Fitting a nanobody to a CBS domain protein

A lone tryptophan sits in a loop of this target, a CBS domain-containing protein from Bacillales, amid a patch rich in lysines and glutamates. The binder is a 125-residue nanobody. All structures and all gains or losses in binding described here are computed, and none has been checked by experiment.

Target: MQAYEIMINQVYKVKENDTVRSVIEKFIEHGISGLPVVNDRNEIVAYISDGDIMRYIGKTKDIVVDSFYYINVIKGEEFEERVEQILDLNVMKISKNKVIKVAWNAEIEKIAGILGKKQIKKLPVERNGVLVGIISRGDVIRNIFKSIL

Starting nanobody: EVQLLESGGGLVQPGGSLRLSCAASGRYADFEMMGWFRQAPGKGREFVATIEREGGRTYYGDSVKGRFTISRDNSKNTAYLQMNSLRAEDTAVYYCAAALAILTEVDDAEDYDYWGQGTQVTVSS

The predicted pose of the binder on its target:
């Protein structure tokens, strides 16, 4: 059983020149937590997840300034400002450019091995350099175990 | 059990040639990436070359581009590194490395899942 037989063919994606707004819209509309970033040839150049968004908006930039008699806190950007600002950022500003992926004809046993060893949730599938699908841990579980339960 | 069996190292004069081989066996022997890193005495591990299983795309470190050629025979799960115009600075232990997945950053040793024991290449006059 190979990757193309178990993958989701309709992959939600954004382009490298898109904004994070486009990512968040897709997360909300489709109930997804991550998607690949592609170039104009539909080649994978990065991956962005809800965790990347959380790391940006949840970051505290307060600076603790110690004086001889007391500690002062210099307040950084407000949470609300970070939430507003992220929408207009280019996706590549917060996306991960290190992407682990598999070929369209990869065997399911190898796919399971990668998902287990690398501690990743989703695995993009490519054919001749082009994004053709995505596989989750759930996709692997359903295809391995459904027939033997 | 996965094994990467390396051969082809040795002593050669400057300007000479060697061909390294790396045969993969065991579970997942159809690795998506197969390639070489090298380590000279007192230096860190340096990326040499890697090749993808499908489509045969090749990638080379800047220090070897134009002199080394990587290829593979998928029917034998074997990669080959043809090393031409060898120089003294090519002297190193060459390690075959293989990755289960296709990599976007092909020169990061941490992303390669399996490693050979290494083979010595010595270039001396």
């Amino acid at each position: 059983m190979q990757a193309y037989e178990i993958m989701i063919n309709q992959v939600y994606k954004v382009k490298e020149n898109d904004t994070v707004r486009s990512v968040i819209e897709k997360f909300i509309e489709h109930g997804i937590s991550g998607l690949p970033v592609v170039n104009d040839r539909n080649e994978i150049v990065a991956y962005i997840s809800d965790g990347d968004i959380m790391r940006y908006i949840g970051k505290t930039k307060d600076i603790v300034v110690d004086s001889f008699y007391y500690i002062n806190v210099i307040k950084g950007e407000e949470f609300e400002e970070r939430v507003e600002q992220i929408l207009d950022l280019n996706v590549m500003k917060i996306s991960k450019n290190k992407v682990i992926k598999v070929a369209w004809n990869a065997e399911i046993e190898k796919i399971a091995g990668i998902l287990g060893k690398k501690q990743i949730k989703k695995l993009p599938v490519e054919r001749n350099g082009v994004l053709v699908g995505i596989i989750s841990r759930g996709d692997v579980i359903r295809n391995i175990f459904k027939s033997i339960l | 059990e996965v094994q990467l069996l390396e051969s082809g190292g040795g002593l050669v004069q400057p300007g000479g040639s060697l061909r390294l081989s790396c045969a993969a066996s065991g579970r997942y022997a159809d690795f998506e990436m197969m390639g070489w890193f090298r380590q000279a005495p007192g230096k860190g591990r340096e990326f040499v070359a890697t090749i993808e299983r499908e489509g045969g795309r090749t990638y080379y470190g800047d220090s070897v581009k134009g002199r080394f050629t990587i290829s593979r025979d998928n029917s034998k799960n074997t990669a080959y590194l043809q090393m031409n115009s060898l120089r003294a600075e090519d002297t190193a232990v060459y390690y075959c490395a293989a990755a289960l997945a296709i990599l976007t950053e092909v020169d990061d040793a941490e992303d390669y899942d399996y490693w050979g024991q290494g083979t010595q290449v010595t270039v001396s006059s």

Numbering runs sequentially along each chain, without an antibody scheme. Every step edits the nanobody and is compared with the reference, the best design so far.

Step 1. Problem: What does R57L, a leucine for an arginine in CDR2, do to the starting design? Solution: It is predicted to bind more weakly, and the start remains the reference. Neither version settles into a reliable position on the target, so contacts cannot explain the difference.

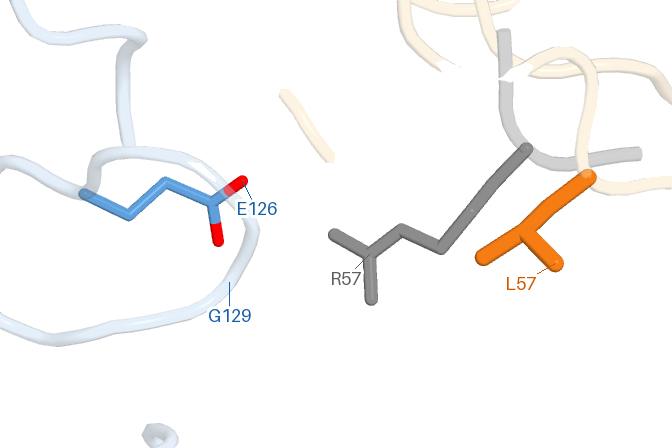
The R57L edit near target E126 and G129, with the old side chain gray, the new one orange and target residues blue. Dashes in these pictures mark polar contacts in a single prediction; some don't hold up in repeat predictions, and the text doesn't count them.

Step 2. Problem: How does L100E, which puts an acid into CDR3, fare? Solution: Predicted affinity is higher, and this becomes the reference. The leucine version has no dependable placement, whereas E100 rests against K110 and I114 on a target helix. Glutamate plausibly suits this spot because its carbon stem can lie on the isoleucine while its charge complements the helix's lysines.

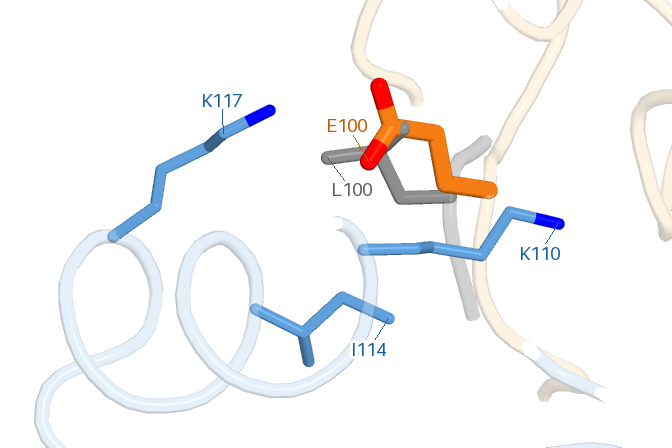
L100E beside target K110, I114 and K117.

Step 3. Problem: What happens when T104A/E105S shortens two neighboring CDR3 side chains? Solution: The design is expected to be a much weaker binder and is dropped. In the reference, binder T104 hydrogen bonds to the backbone of target N97 and V99, pairs its own backbone with V99 and packs there too, while binder E105 leans on target K98. After the edits, the model cannot place the nanobody with confidence. Losing the threonine hydroxyl is a likely cause, though the paired change leaves that unproven.

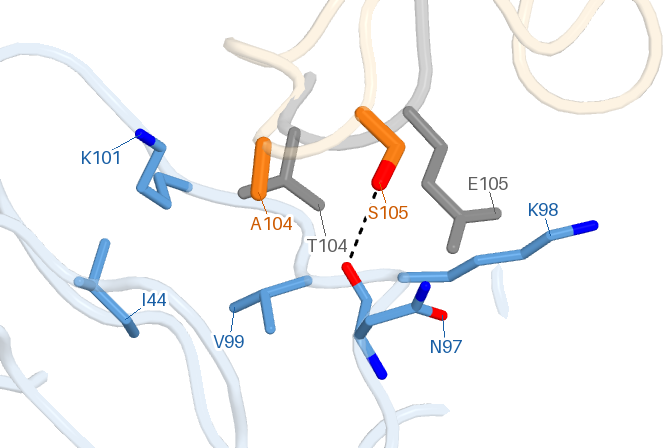
T104A/E105S with target I44, N97, K98, V99 and K101.

Step 4. Problem: Does reversing a CDR3 charge with E110K matter? Solution: Predicted affinity is about the same, so the reference stays. Both side chains only graze target K118, which probably explains the indifference to charge. Binder D111 picks up packing against target K98, with no net benefit.

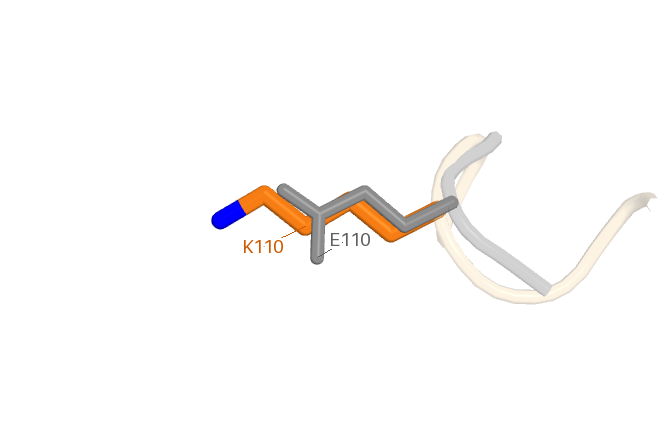
E110K, with no target residue near enough to be drawn.

Step 5. Problem: What comes of E105V, a small hydrophobic residue in place of a CDR3 acid? Solution: The nanobody is predicted to bind more tightly, and the edit is kept. Glutamate packs only on target K98, but valine reaches both N97 and K98. Binder D111 also settles against K98, while binder A101 loses its packing on target I114. A lysine offers a long nonpolar stem as well as a charge, and compact valine seems to use that surface well.

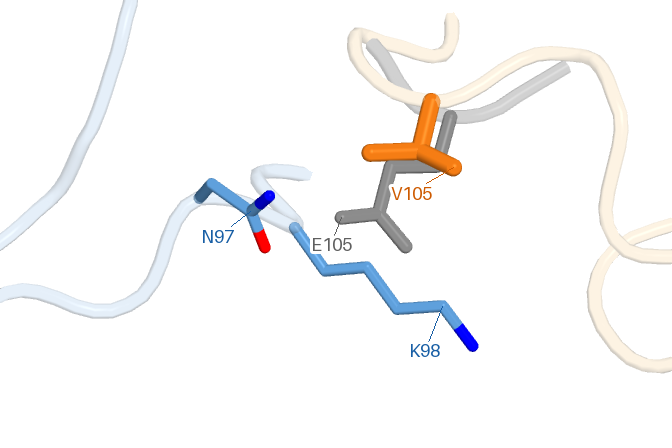
E105V next to target N97 and K98.

Step 6. Problem: What if D111G removes a CDR3 side chain altogether? Solution: The result is inferior by the score and is set aside. Aspartate packs on target K98 and forms a salt bridge with it, whereas glycine holds no lasting contact. Binder E100 also loses a backbone hydrogen bond to target K110. A new salt bridge from binder D30 to K110 apparently cannot make up for these losses.

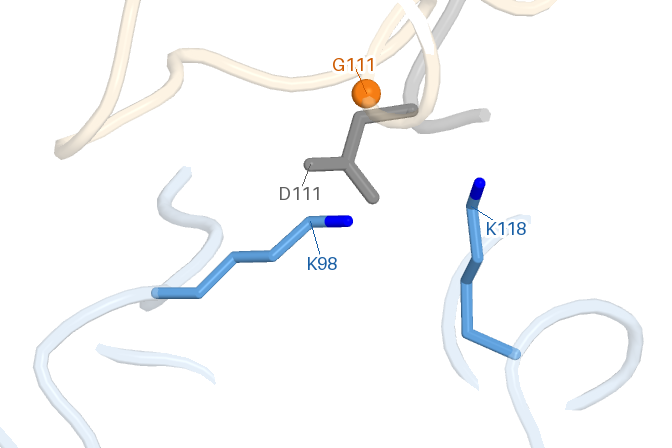
D111G with target K98 and K118.

Step 7. Problem: How does methionine do at the same position, as D111M? Solution: The predicted binding is essentially unchanged, and the reference keeps its aspartate. Methionine gives up the salt bridge but still lies against target K98. Set beside glycine, this suggests that a side chain covering the lysine is useful and need not be negative.

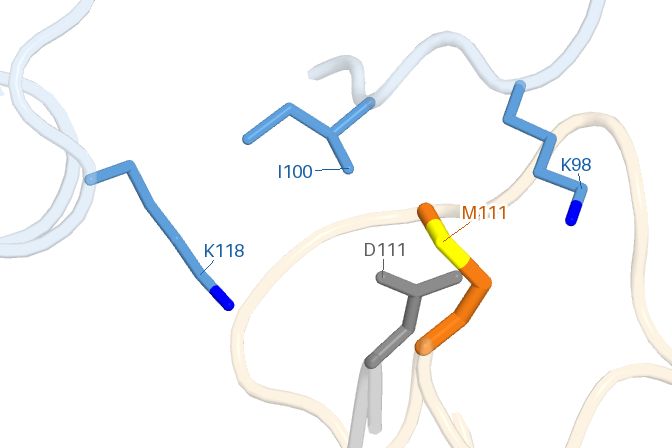
D111M among target K98, I100 and K118.

Step 8. Problem: What is the effect of T104R/V105T in CDR3? Solution: Predicted affinity is far lower, and neither edit is retained. Binder T104 had its hydrogen bonds to target N97 and V99 and packed on V99 and K101, with V105 against N97 and K98. The variant has no trustworthy docking position. Arginine may be too long and too positive for this lysine-lined stretch, but the added polarity at 105 could also contribute.

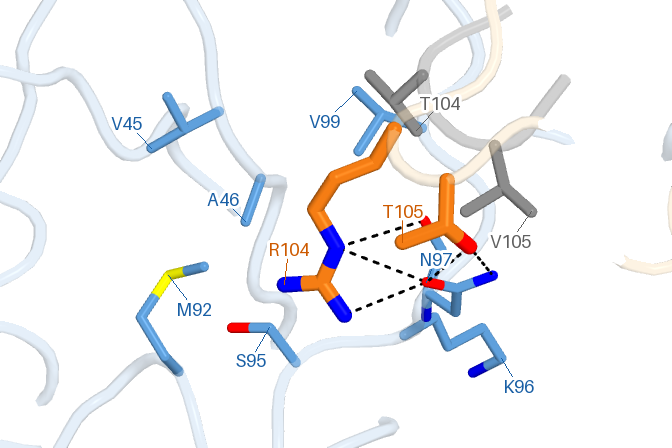
T104R/V105T with nearby target residues including K96, N97 and V99.

Step 9. Problem: What follows when A101L/V105M enlarges two hydrophobic CDR3 residues? Solution: Much weaker binding is predicted, so the reference stands. Binder A101 only brushes target I100, K101 and I114, and V105 packs on target N97 and K98. With the larger pair, the binding position becomes uncertain. Crowding is a reasonable guess, since light contact need not mean spare room, but neither edit can be singled out.

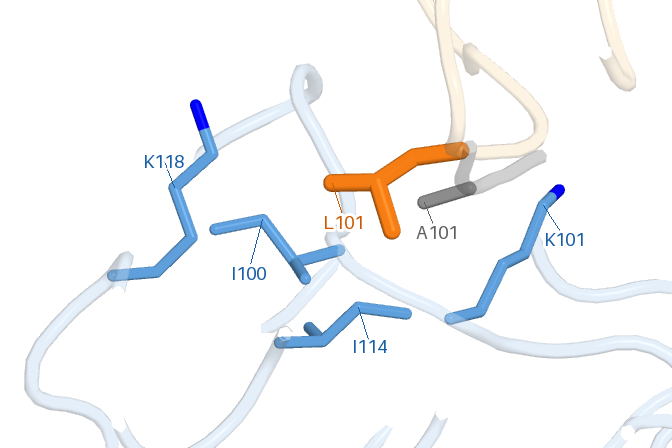
A101L with target I100, K101, I114 and K118.

Step 10. Problem: How do two aromatics, D30W/D111Y, perform in CDR1 and CDR3? Solution: This design is far inferior by the score and is discarded. Tryptophan packs on target K110, which D30 hardly reached. Tyrosine still packs on target K98 but lacks the salt bridge, and binder E100 slips off target I114. Methionine did without that bridge, so ring bulk or the loss of two acids together may be the trouble.

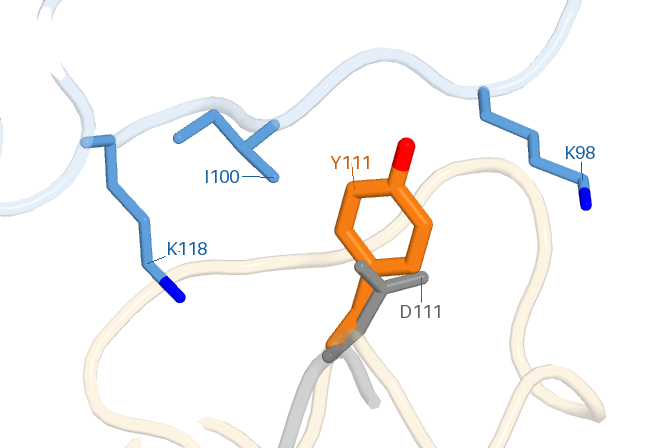
D111Y among target K98, I100 and K118.

Step 11. Problem: And what about a positive charge there, with D111R alone? Solution: It is expected to be a far weaker binder and goes no further. The packing and salt bridge on target K98 give way to a complex that cannot be modelled reliably. Since neutral methionine is tolerated, repulsion between arginine and the lysine is the natural inference.

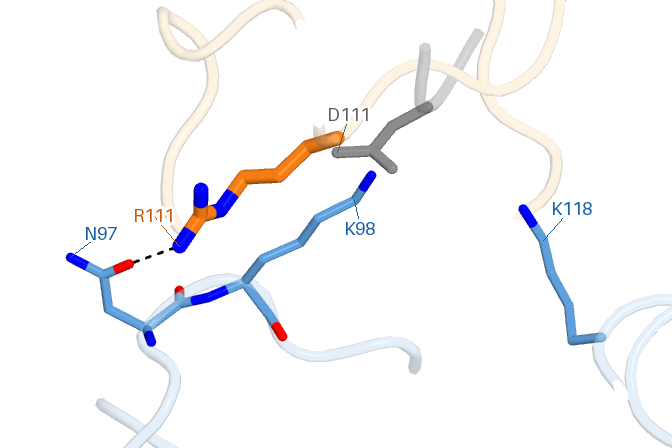
D111R with target N97, K98 and K118.

Step 12. Problem: What does the CDR2 charge swap R57E bring? Solution: Predicted affinity drops sharply, and arginine stays. Binder R57 forms a salt bridge with target E43, while glutamate finds no stable partner. Turning an attractive pair into two like charges probably accounts for the drop.

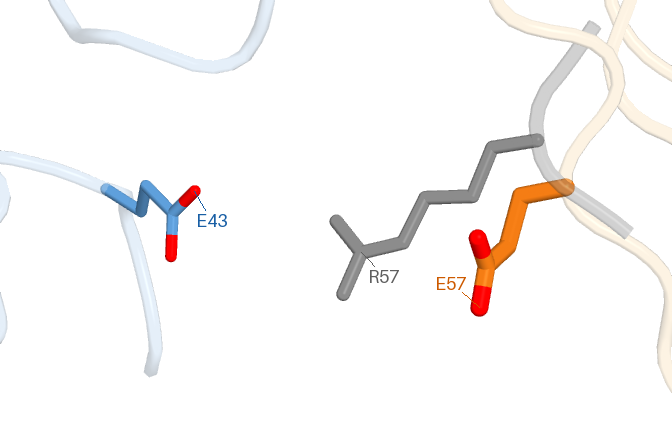
R57E and target E43.

Step 13. Problem: What happens when R27Y/R53Y replaces an arginine in each of CDR1 and CDR2? Solution: The nanobody is predicted to bind much more weakly, and the reference is unchanged. Position 27 skims target E109 either way. R53 lightly meets target A103 and N105, Y53 keeps no regular contact, and binder A101 regains packing on target I114. These small shifts explain little, though losing two positive charges near an acidic part of the target may matter.

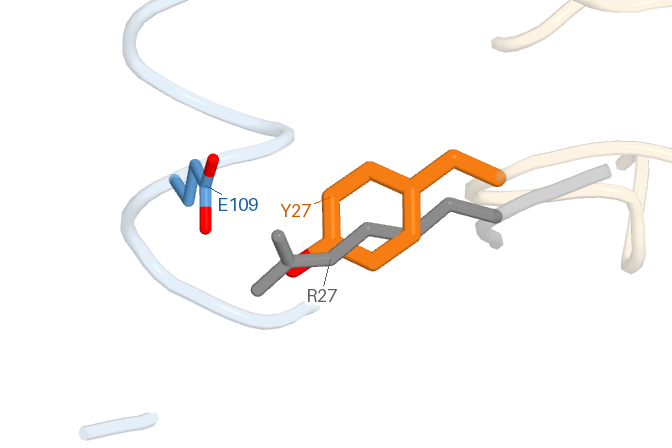
R27Y and target E109.

Step 14. Problem: Where does Y28F/G55T, in CDR1 and CDR2, leave the design? Solution: Predicted affinity is much higher, and the pair enters the reference. Phenylalanine gives up tyrosine's hydrogen bond to target E109 but packs on both E107 and E109. Threonine rests on target N128, where glycine had no consistent contact, and neighboring binder E54 gains a hydrogen bond to W104, the target's lone tryptophan. Broader contact in both loops may explain the gain, but the credit cannot be divided.

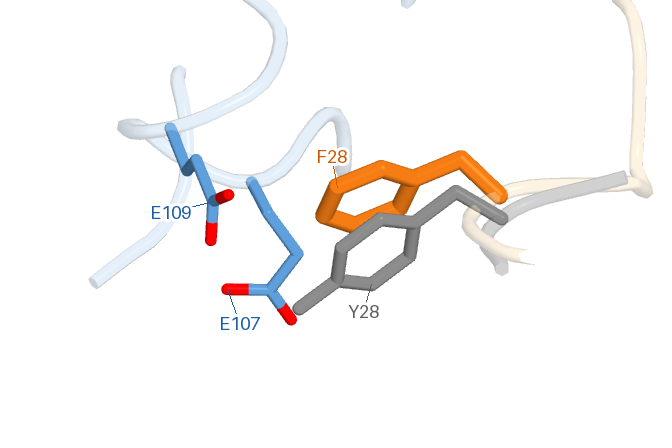
Y28F beside target E107 and E109.

Step 15. Problem: How does E32I, a hydrophobic residue for a CDR1 acid, compare? Solution: It is expected to be a much weaker binder and is not adopted. The salt bridge from E32 to target K110 disappears, isoleucine merely grazes target A103, and binder E100 loses its backbone hydrogen bond to K110. The acid appears to help secure that lysine for both loops.

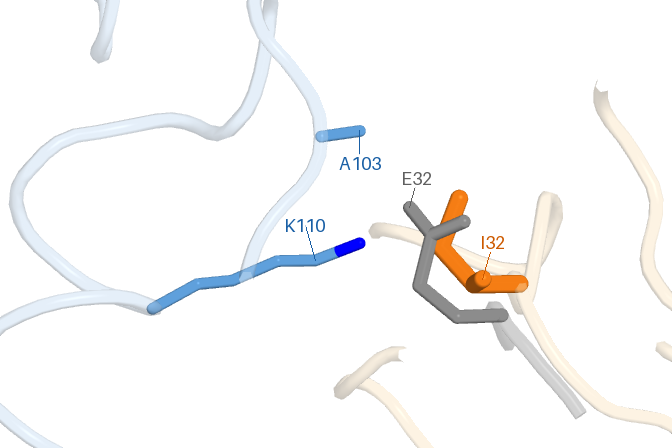
E32I with target A103 and K110.

The best design overall comes from step 14 and carries Y28F/G55T/L100E/E105V. It is far superior to the start by the score, and its interface is predicted with confidence.

Final nanobody: EVQLLESGGGLVQPGGSLRLSCAASGRFADFEMMGWFRQAPGKGREFVATIERETGRTYYGDSVKGRFTISRDNSKNTAYLQMNSLRAEDTAVYYCAAAEAILTVVDDAEDYDYWGQGTQVTVSS

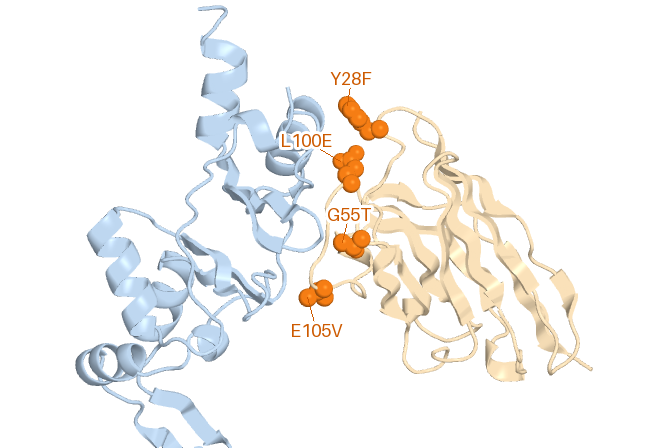
The whole final complex, with the target pale blue, the binder pale orange and side chains that differ from the start as orange spheres.

The predictions favor a binder that matches this target's charges locally. On the basic side, that means acids at binder 32, facing target K110, and at binder 100, which in the final model packs on target I114 and bridges to K117. Binder D108 and D113 add salt bridges to target lysines but were never varied. On the acidic side, the predictions favor R57 opposite target E43, along with keeping R27 and R53, which finally pair with target E109 and N105.

Between these areas, CDR3 lies along the target backbone, with I102 hydrogen bonded to target K101 and T104 to N97 and V99. The favored side chains here are compact: alanine at 101, threonine at 104 and valine at 105, although the evidence for the first two comes only from paired edits. Binder 111 can be aspartate or methionine against target K98. F28 and T55, favored as a pair, extend the packing to target E107 and N128.

The models argue against like charges facing target K98 or E43, a bare glycine at 111 and a hydrophobic replacement for E32. More tentatively, they also disfavor added bulk at binder 101, 104 and 105, and aromatic rings at 30 and 111 together.